User: What is the target, and where is the binding site?

Model: The target is an MPN domain-containing protein, possibly just one domain of it. The site runs along one of its strands and takes in neighbouring strands, loops and helices.

User: The binder is an 87-residue minibinder, and these are the sequences.

Target: MFRGAILSGATGVCLSHNHPSGDPAPSTADIRVTHGLKEAARILDIDLVDHVIVGDVNADPLKVGYFSFHQQGLL

Starting binder: MKKLKKLLKKLEKKIEKSVKKAYKKEKKKTKKKDKKKVFKKVQRRKTLKEVKKFYKKNPELPITYAIIFKYDENLDVDNFTVKIKLV

Folding the sequences together gives this model.
Amino acid sequence: MFRGAILSGATGVCLSHNHPSGDPAPSTADIRVTHGLKEAARILDIDLVDHVIVGDVNADPLKVGYFSFHQQGLL
Amino acid sequence: MKKLKKLLKKLEKKIEKSVKKAYKKEKKKTKKKDKKKVFKKVQRRKTLKEVKKFYKKNPELPITYAIIFKYDENLDVDNFTVKIKLV
Repeated sequence: MFRGAILSGATGVCLSHNHPSGDPAPSTADIRVTHGLKEAARILDIDLVDHVIVGDVNADPLKVGYFSFHQQGLL
Repeated sequence: MKKLKKLLKKLEKKIEKSVKKAYKKEKKKTKKKDKKKVFKKVQRRKTLKEVKKFYKKNPELPITYAIIFKYDENLDVDNFTVKIKLV
């Protein structure tokens, strides 16, 4: 949940977190949060720069080690 | 908590410095109409790079944070700021 006070006066925002499992694939909750942040950013005229999930290359089935919503076309 | 705040303050500075440095280089080669597009591209690229480094150095903590950017319409690098808030 993002409060408007956190974004007040912002020109852009990036959300960042990690998965303890090391698998950076977004969960259903991660996708839902991203959609909500995108809508809030649109209403406030704030650029949603990215949402990045960091994991571990060794635990990632794709051997990439992170997931960028922007790079994957999901912004 | 004080150690995490120090780490996040360092991350703020690294992102801020990296974006400012890269944009100063790119704006010399950029038409006025394209400056904002180039700035956003640099901002995204450098932010991703620094975020990946941060978690690689601090893998043990499940940390969620928002990186808050402020800049003016003139893209004056002296007015570009980065603040990080725990979420």

How do we judge edits to it?

Model: Each round is compared with the parent sequence, the best design so far. Every structure and every gain, loss or neutral effect is a computational estimate, not a measurement.

User: We start with p.Lys6Arg and p.Tyr71Val. Lys6 has no steady contact, while loop residue Tyr71 rests against target Thr11 and hydrogen-bonds to it through the backbone. What is the binding outcome?

Model: Improved binding is predicted, and both edits enter the parent sequence. Arg6 makes no steady contact either, and Val71 keeps the backbone bond. Binder Phe69 and Lys70 gain bonds to target Thr11 and Ser8, so a smaller residue may let this end settle.

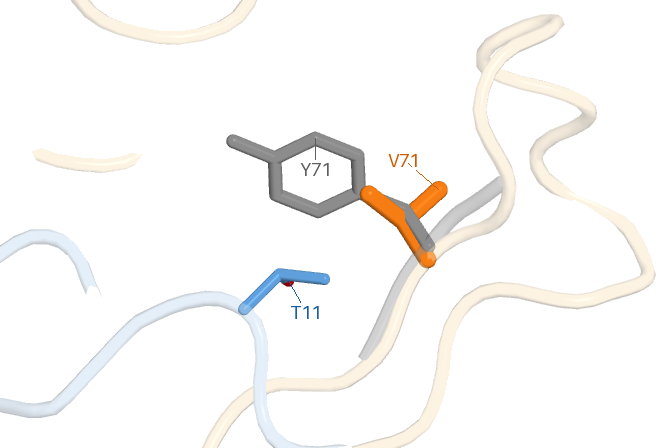
Close-up of p.Tyr71Val by target Thr11, with the old side chain gray, the new one orange and target residues blue. Each close-up shows one of several predicted models, with close polar atoms joined by dashes; some don't hold up in repeat predictions, and the text doesn't count them.

User: In the second helix, Leu48 touches target Val52 and Tyr66, and Lys52 touches that same tyrosine. How do p.Leu48Met and p.Lys52Arg affect binding strength?

Model: Predicted strength decreases. Both contacts with the tyrosine persist, and Met48 also reaches target Gln71, so the contacts don't explain the loss.

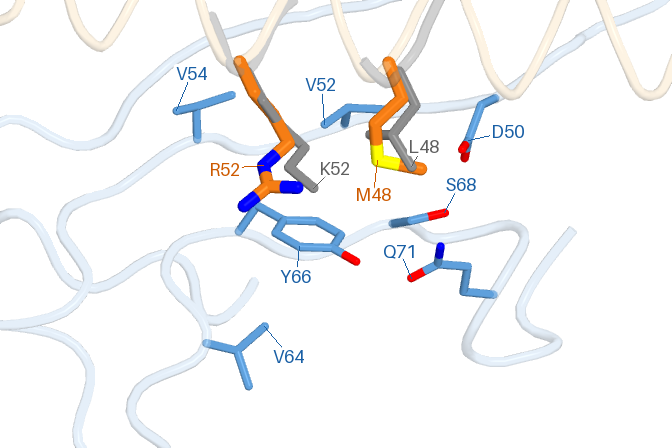
p.Leu48Met and p.Lys52Arg near target Val52, Tyr66 and Gln71.

User: Lys52 still leans on target Tyr66, and loop residue Pro62 grazes target Asn18 and Pro20. Do p.Lys52Ile and p.Pro62Ile improve binding, or are they a liability?

Model: They improve modelled binding and are carried forward. Ile52 meets target Tyr66, and Ile62 settles against target Pro20. Both rings plausibly suit a hydrocarbon partner, though either edit could supply the gain.

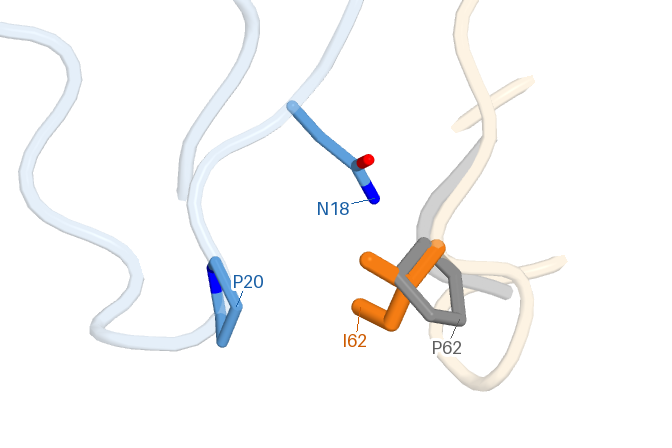
p.Pro62Ile beside target Asn18 and Pro20.

User: Ile62 covers target Pro20, while Ile67, in the first strand, touches target Cys14 and pairs with its backbone. What comes of p.Ile62Pro with p.Ile67Leu?

Model: Impaired binding is expected. Leu67 keeps both interactions, but Pro62 loses target Pro20, the likelier cost.

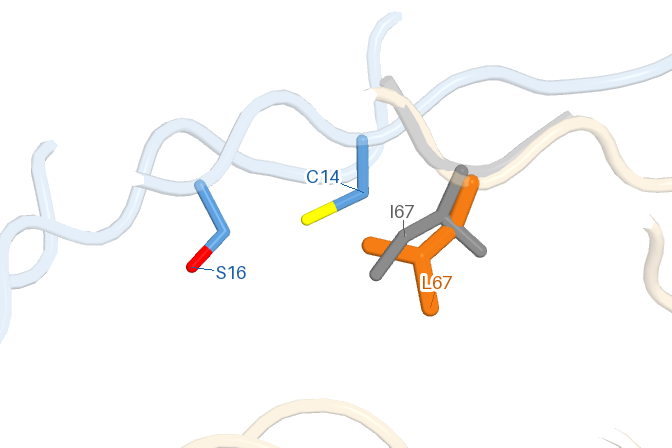
p.Ile67Leu beside target Cys14 and Ser16.

User: What is the impact of p.Ile63Tyr and p.Ile67Phe? Strand residue Ile63 bonds through its backbone to target Asn18, and Ile67 lies against target Cys14.

Model: Computed binding strength falls sharply. Phe67 holds its contacts, but Tyr63 loses the bond, and binder Tyr65 no longer presses on target Ser16. Two bulky rings may distort the strand's fit.

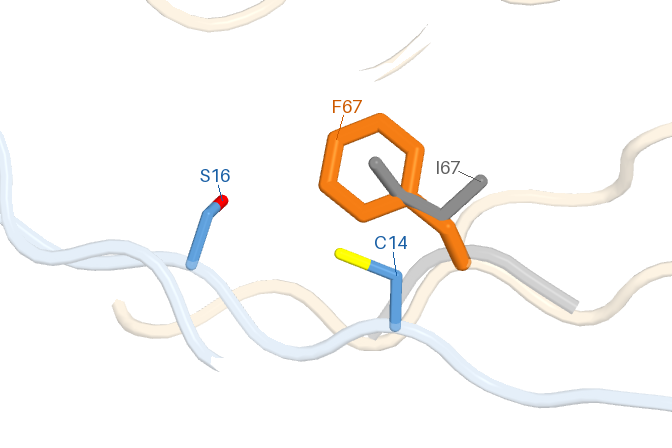
p.Ile67Phe with target Cys14 and Ser16.

User: On the second helix, Arg44 touches target Val49 and His70, hydrogen-bonding to the latter, and Val51 skims target Ser16, Val52 and Val54. Do p.Arg44Lys and p.Val51Ala help or hurt?

Model: They're a predicted liability. Lys44 keeps the packing without the hydrogen bond, and Ala51 no longer reaches target Val52. Either loss could matter.

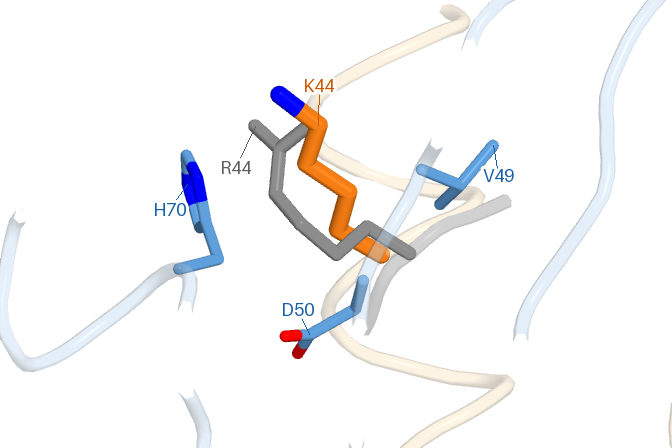
p.Arg44Lys near target Val49, Asp50 and His70.

User: Ile63 and Val71 make backbone bonds to target Asn18 and Thr11, respectively. How would you characterise p.Ile63Lys with p.Val71Arg?

Model: Severely impaired binding, by prediction. Arg71 keeps its bond, while Lys63 loses its own, as tyrosine did there. Isoleucine's branched, strand-favouring side chain may hold that backbone in position.

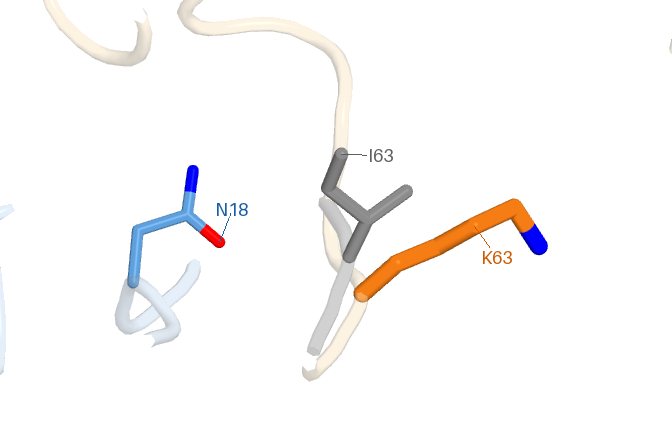
p.Ile63Lys beside target Asn18.

User: In the strand, Tyr65 pairs with and lies against target Ser16, and Ala66 brushes target Val13 and Cys14. What do p.Tyr65Phe and p.Ala66Gln do to binding strength?

Model: Predicted strength is essentially unaffected, so the parent sequence stays. Phe65 keeps both interactions, and Gln66 makes only glancing contact. The hydroxyl at binder position 65 looks dispensable.

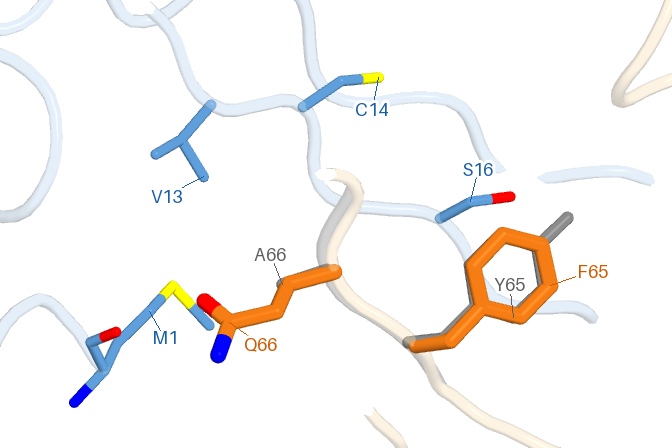
p.Tyr65Phe and p.Ala66Gln near target Met1, Val13, Cys14 and Ser16.

User: Helix residue Tyr55 spans target His17, Asn18 and Val54, and Ile62 meets target Pro20. Are p.Tyr55Ile and p.Ile62Val an improvement or a liability?

Model: A liability in the model. Val62 still touches target Pro20, but Ile55 retains only target Val54, probably lacking the ring's reach.

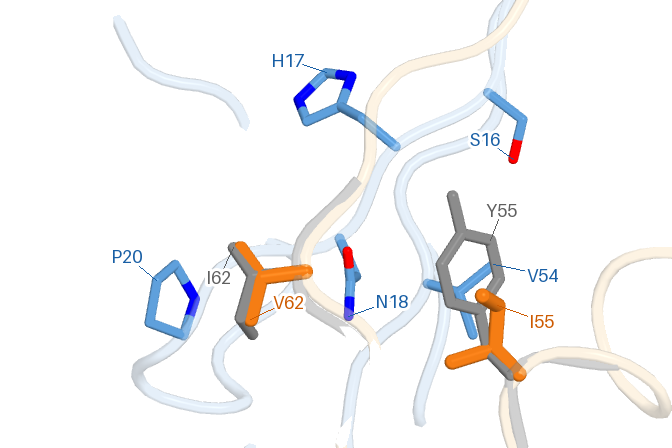
p.Tyr55Ile and p.Ile62Val among target His17, Asn18, Pro20 and Val54.

User: Arg44 engages target Val49 and His70, and strand residue Lys70 touches target Gly9. What is the outcome of p.Arg44Pro with p.Lys70Phe?

Model: Predicted binding is greatly impaired. The variant cannot be placed reliably, so its contacts are unknown. Proline lacks the backbone hydrogen a helix needs and is a plausible culprit, but Phe70 may contribute.

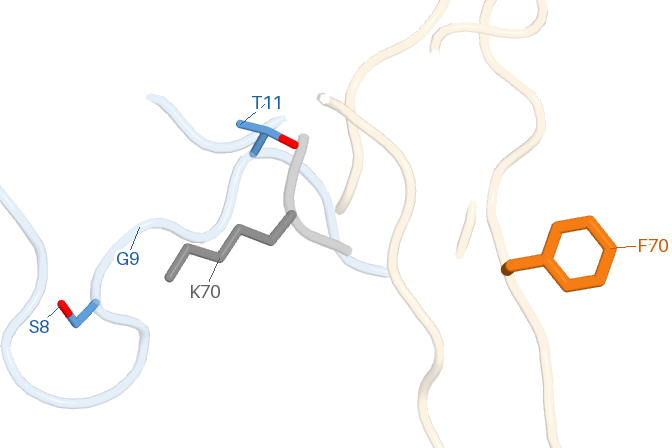
p.Lys70Phe near target Ser8, Gly9 and Thr11, with the variant overlaid on the parent sequence's pose.

User: Tyr65 and Ile67 pair with and rest on target Ser16 and Cys14, respectively. What impact do p.Tyr65Phe and p.Ile67Val have?

Model: Computed binding strength increases, and both join the parent sequence. The backbone pairing survives, Val67 gives up its side-chain contact, and binder Tyr55 gains bonds to the backbone of target Ser16 and His17. Since p.Tyr65Phe was part of a neutral pair earlier, valine may be what helps, perhaps by allowing a closer approach.

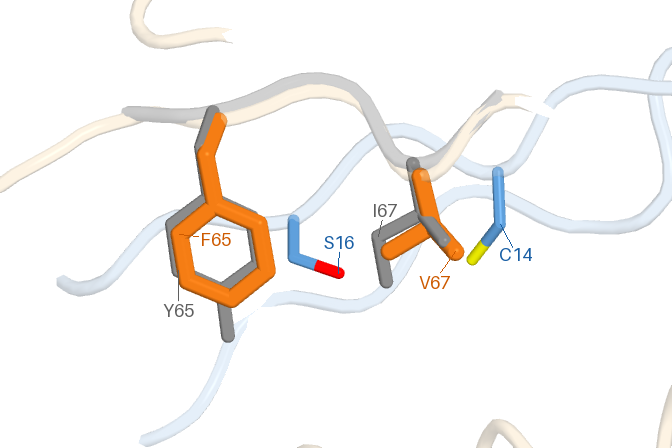
p.Tyr65Phe and p.Ile67Val opposite target Ser16 and Cys14.

User: Tyr55 now has those two bonds and touches target Ser16, His17, Asn18 and Val54. Lys85, in the second strand, has no steady contact. Do p.Tyr55Phe and p.Lys85Glu help or hurt?

Model: They're a major predicted liability. Phe55 loses both bonds, Glu85 only skims the target, and binder Phe69 sheds much of its packing. The missing hydroxyl is the likeliest cause, though it isn't tested alone.

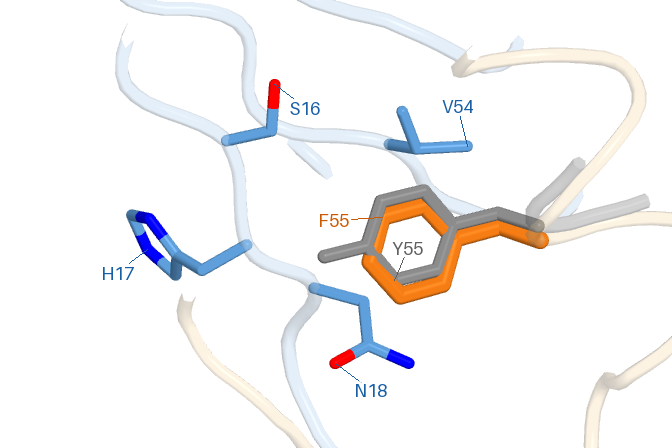
p.Tyr55Phe beside target Ser16, His17, Asn18 and Val54.

User: Ile52 sits on target Tyr66, and Ile62 on target Pro20. What follows from p.Ile52Ser and p.Ile62His?

Model: Much weaker binding is expected. Ser52 loses the tyrosine. His62 keeps the proline and bonds to target Asn18, but binder Ile63 loses its own bond there. Polar residues seem poor substitutes at one or both spots.

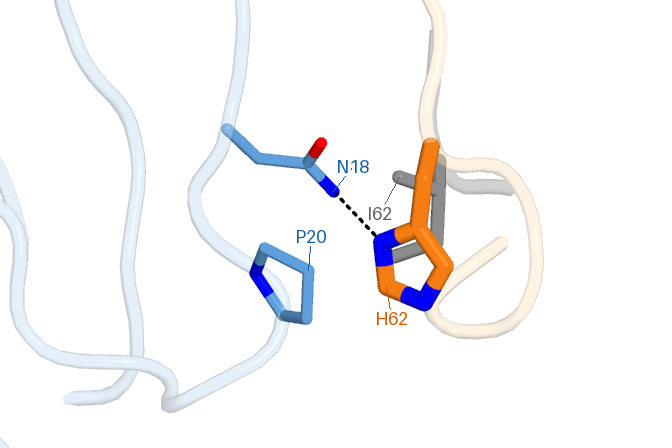
p.Ile62His beside target Asn18 and Pro20.

User: Phe65 pairs with and touches target Ser16, and Ala66 touches target Met1. How do p.Phe65Tyr and p.Ala66Leu change binding strength?

Model: Modelled strength hardly moves, and neither is kept. Tyr65 preserves the contacts, while Leu66 meets target Phe2, Val13 and Leu15 instead. There appears to be room here, with little reward for filling it.

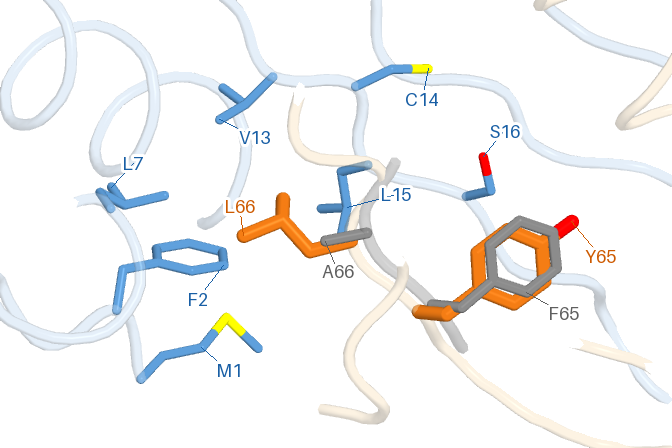
p.Phe65Tyr and p.Ala66Leu near target Phe2, Val13, Leu15 and Ser16.

User: Arg44 touches target Val49 and bonds to target His70, while Ile52 touches target Tyr66. Do p.Arg44Tyr and p.Ile52Leu improve binding, or are they a liability?

Model: Neither; they're predicted to be neutral, and the parent sequence stands. Leu52 keeps its contact. Tyr44 lies against target Asp50 and His70, where ring packing may offset the lost bond.

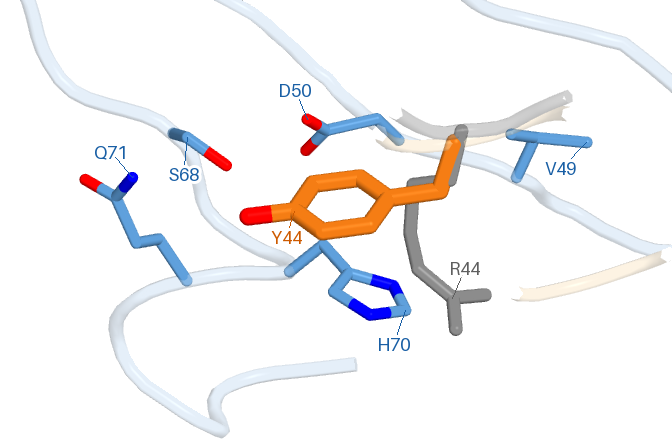
p.Arg44Tyr near target Val49, Asp50 and His70.

User: Phe65 lies on target Ser16. Further along the strand, Phe69 pairs with target Thr11 and Gly12 and covers target Gly12, Val13, Cys14 and Val49. What is the outcome of p.Phe65Met with p.Phe69Leu?

Model: Heavily impaired binding is predicted. Met65 keeps only its backbone pairing, Leu69 holds only target Gly12, and binder Val71 loses its bond to target Thr11. Broad rings probably cover these small target residues better.

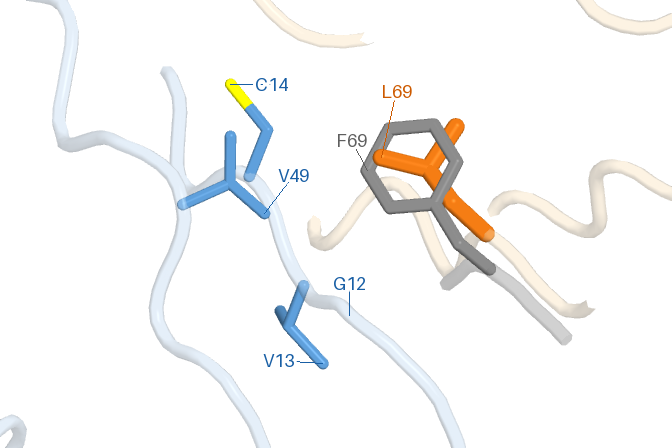
p.Phe69Leu near target Gly12, Val13, Cys14 and Val49.

User: Loop residue Leu61 makes a backbone bond to target Asn18, and Ala66 touches target Met1. What is the impact of p.Leu61Phe and p.Ala66Gly?

Model: Computed binding strength decreases. Phe61 retains the bond, while Gly66 scarcely reaches the target. Since glutamine and leucine appear tolerated there, glycine's flexibility may be loosening the strand.

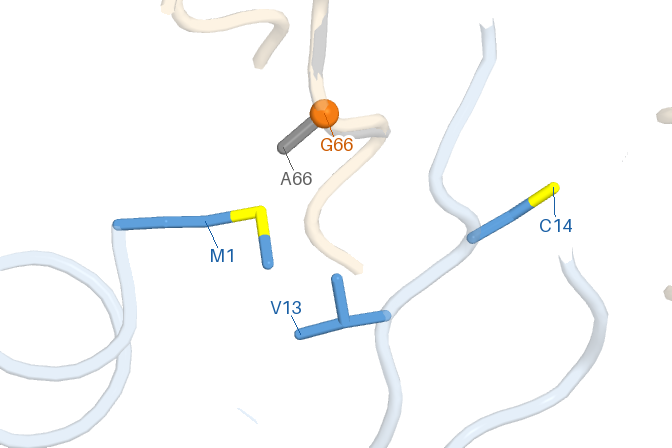
p.Ala66Gly near target Met1, Val13 and Cys14.

User: Leu48 sits against target Val52 and Tyr66, and strand residue Ile68 against target Ala5. Are p.Leu48Tyr and p.Ile68Val a help or a liability?

Model: A large liability, according to the prediction. Val68 keeps target Ala5 and adds Val13. Tyr48 bonds to target Asp50 and Ser68 but leaves target Tyr66. Leucine may fit this patch better, since the methionine variant also fares worse, though neither change is isolated.

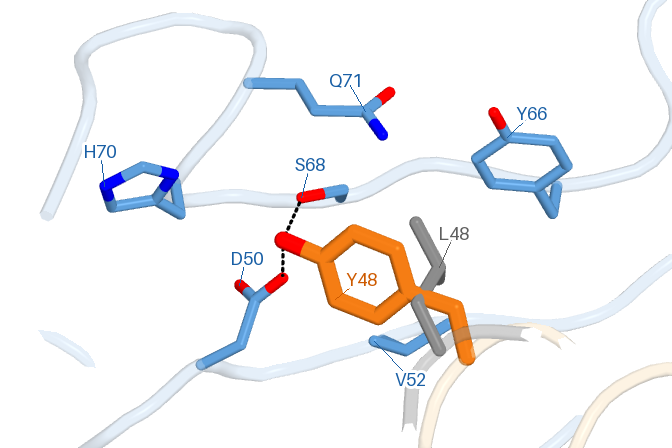
p.Leu48Tyr among target Asp50, Val52, Tyr66 and Ser68.

User: Which design is best overall?

Model: The one carrying p.Lys6Arg, p.Lys52Ile, p.Pro62Ile, p.Tyr65Phe, p.Ile67Val and p.Tyr71Val. It is predicted to bind far better than the start, with a confidently modelled interface.

Its sequence is: MKKLKRLLKKLEKKIEKSVKKAYKKEKKKTKKKDKKKVFKKVQRRKTLKEVIKFYKKNPELIITFAVIFKVDENLDVDNFTVKIKLV

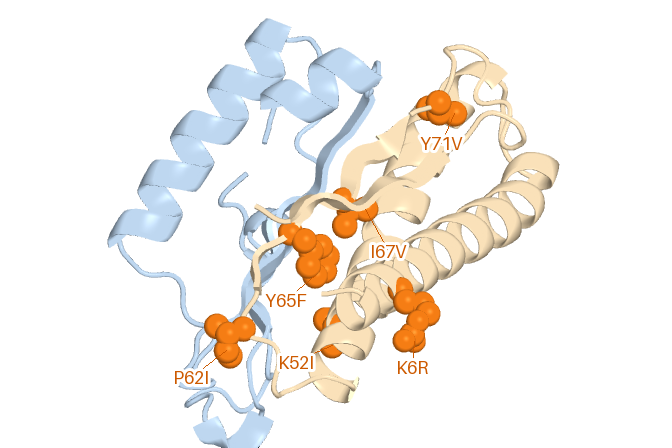
The whole final complex, with the target pale blue, the binder pale orange and side chains that differ from the start as orange spheres.

User: What does this target want from a binder?

Model: The predictions favour a strand paired along target Thr11 to Ser16, with a helix packed alongside. Every round changes two residues, so individual preferences are inferences.

On the binder's strand, they favour isoleucine at 63 to support the bond to target Asn18, an aromatic ring at 65 over target Ser16, compact valine at 67 opposite target Cys14, and phenylalanine at 69 over target Gly12 to Cys14. In the flanking loops, isoleucine at 62 suits target Pro20, and valine serves at 71.

On the binder's helix, they favour Tyr55 with its hydroxyl toward the backbone of target Ser16 and His17, leucine at 48 and isoleucine or leucine at 52 against target Tyr66, and arginine or tyrosine at 44 beside target His70.

They argue against proline in that helix, glycine in the strand, bulkier residues at 48, 63 or 67, and trading hydrophobic packing for polar side chains, even ones that add hydrogen bonds.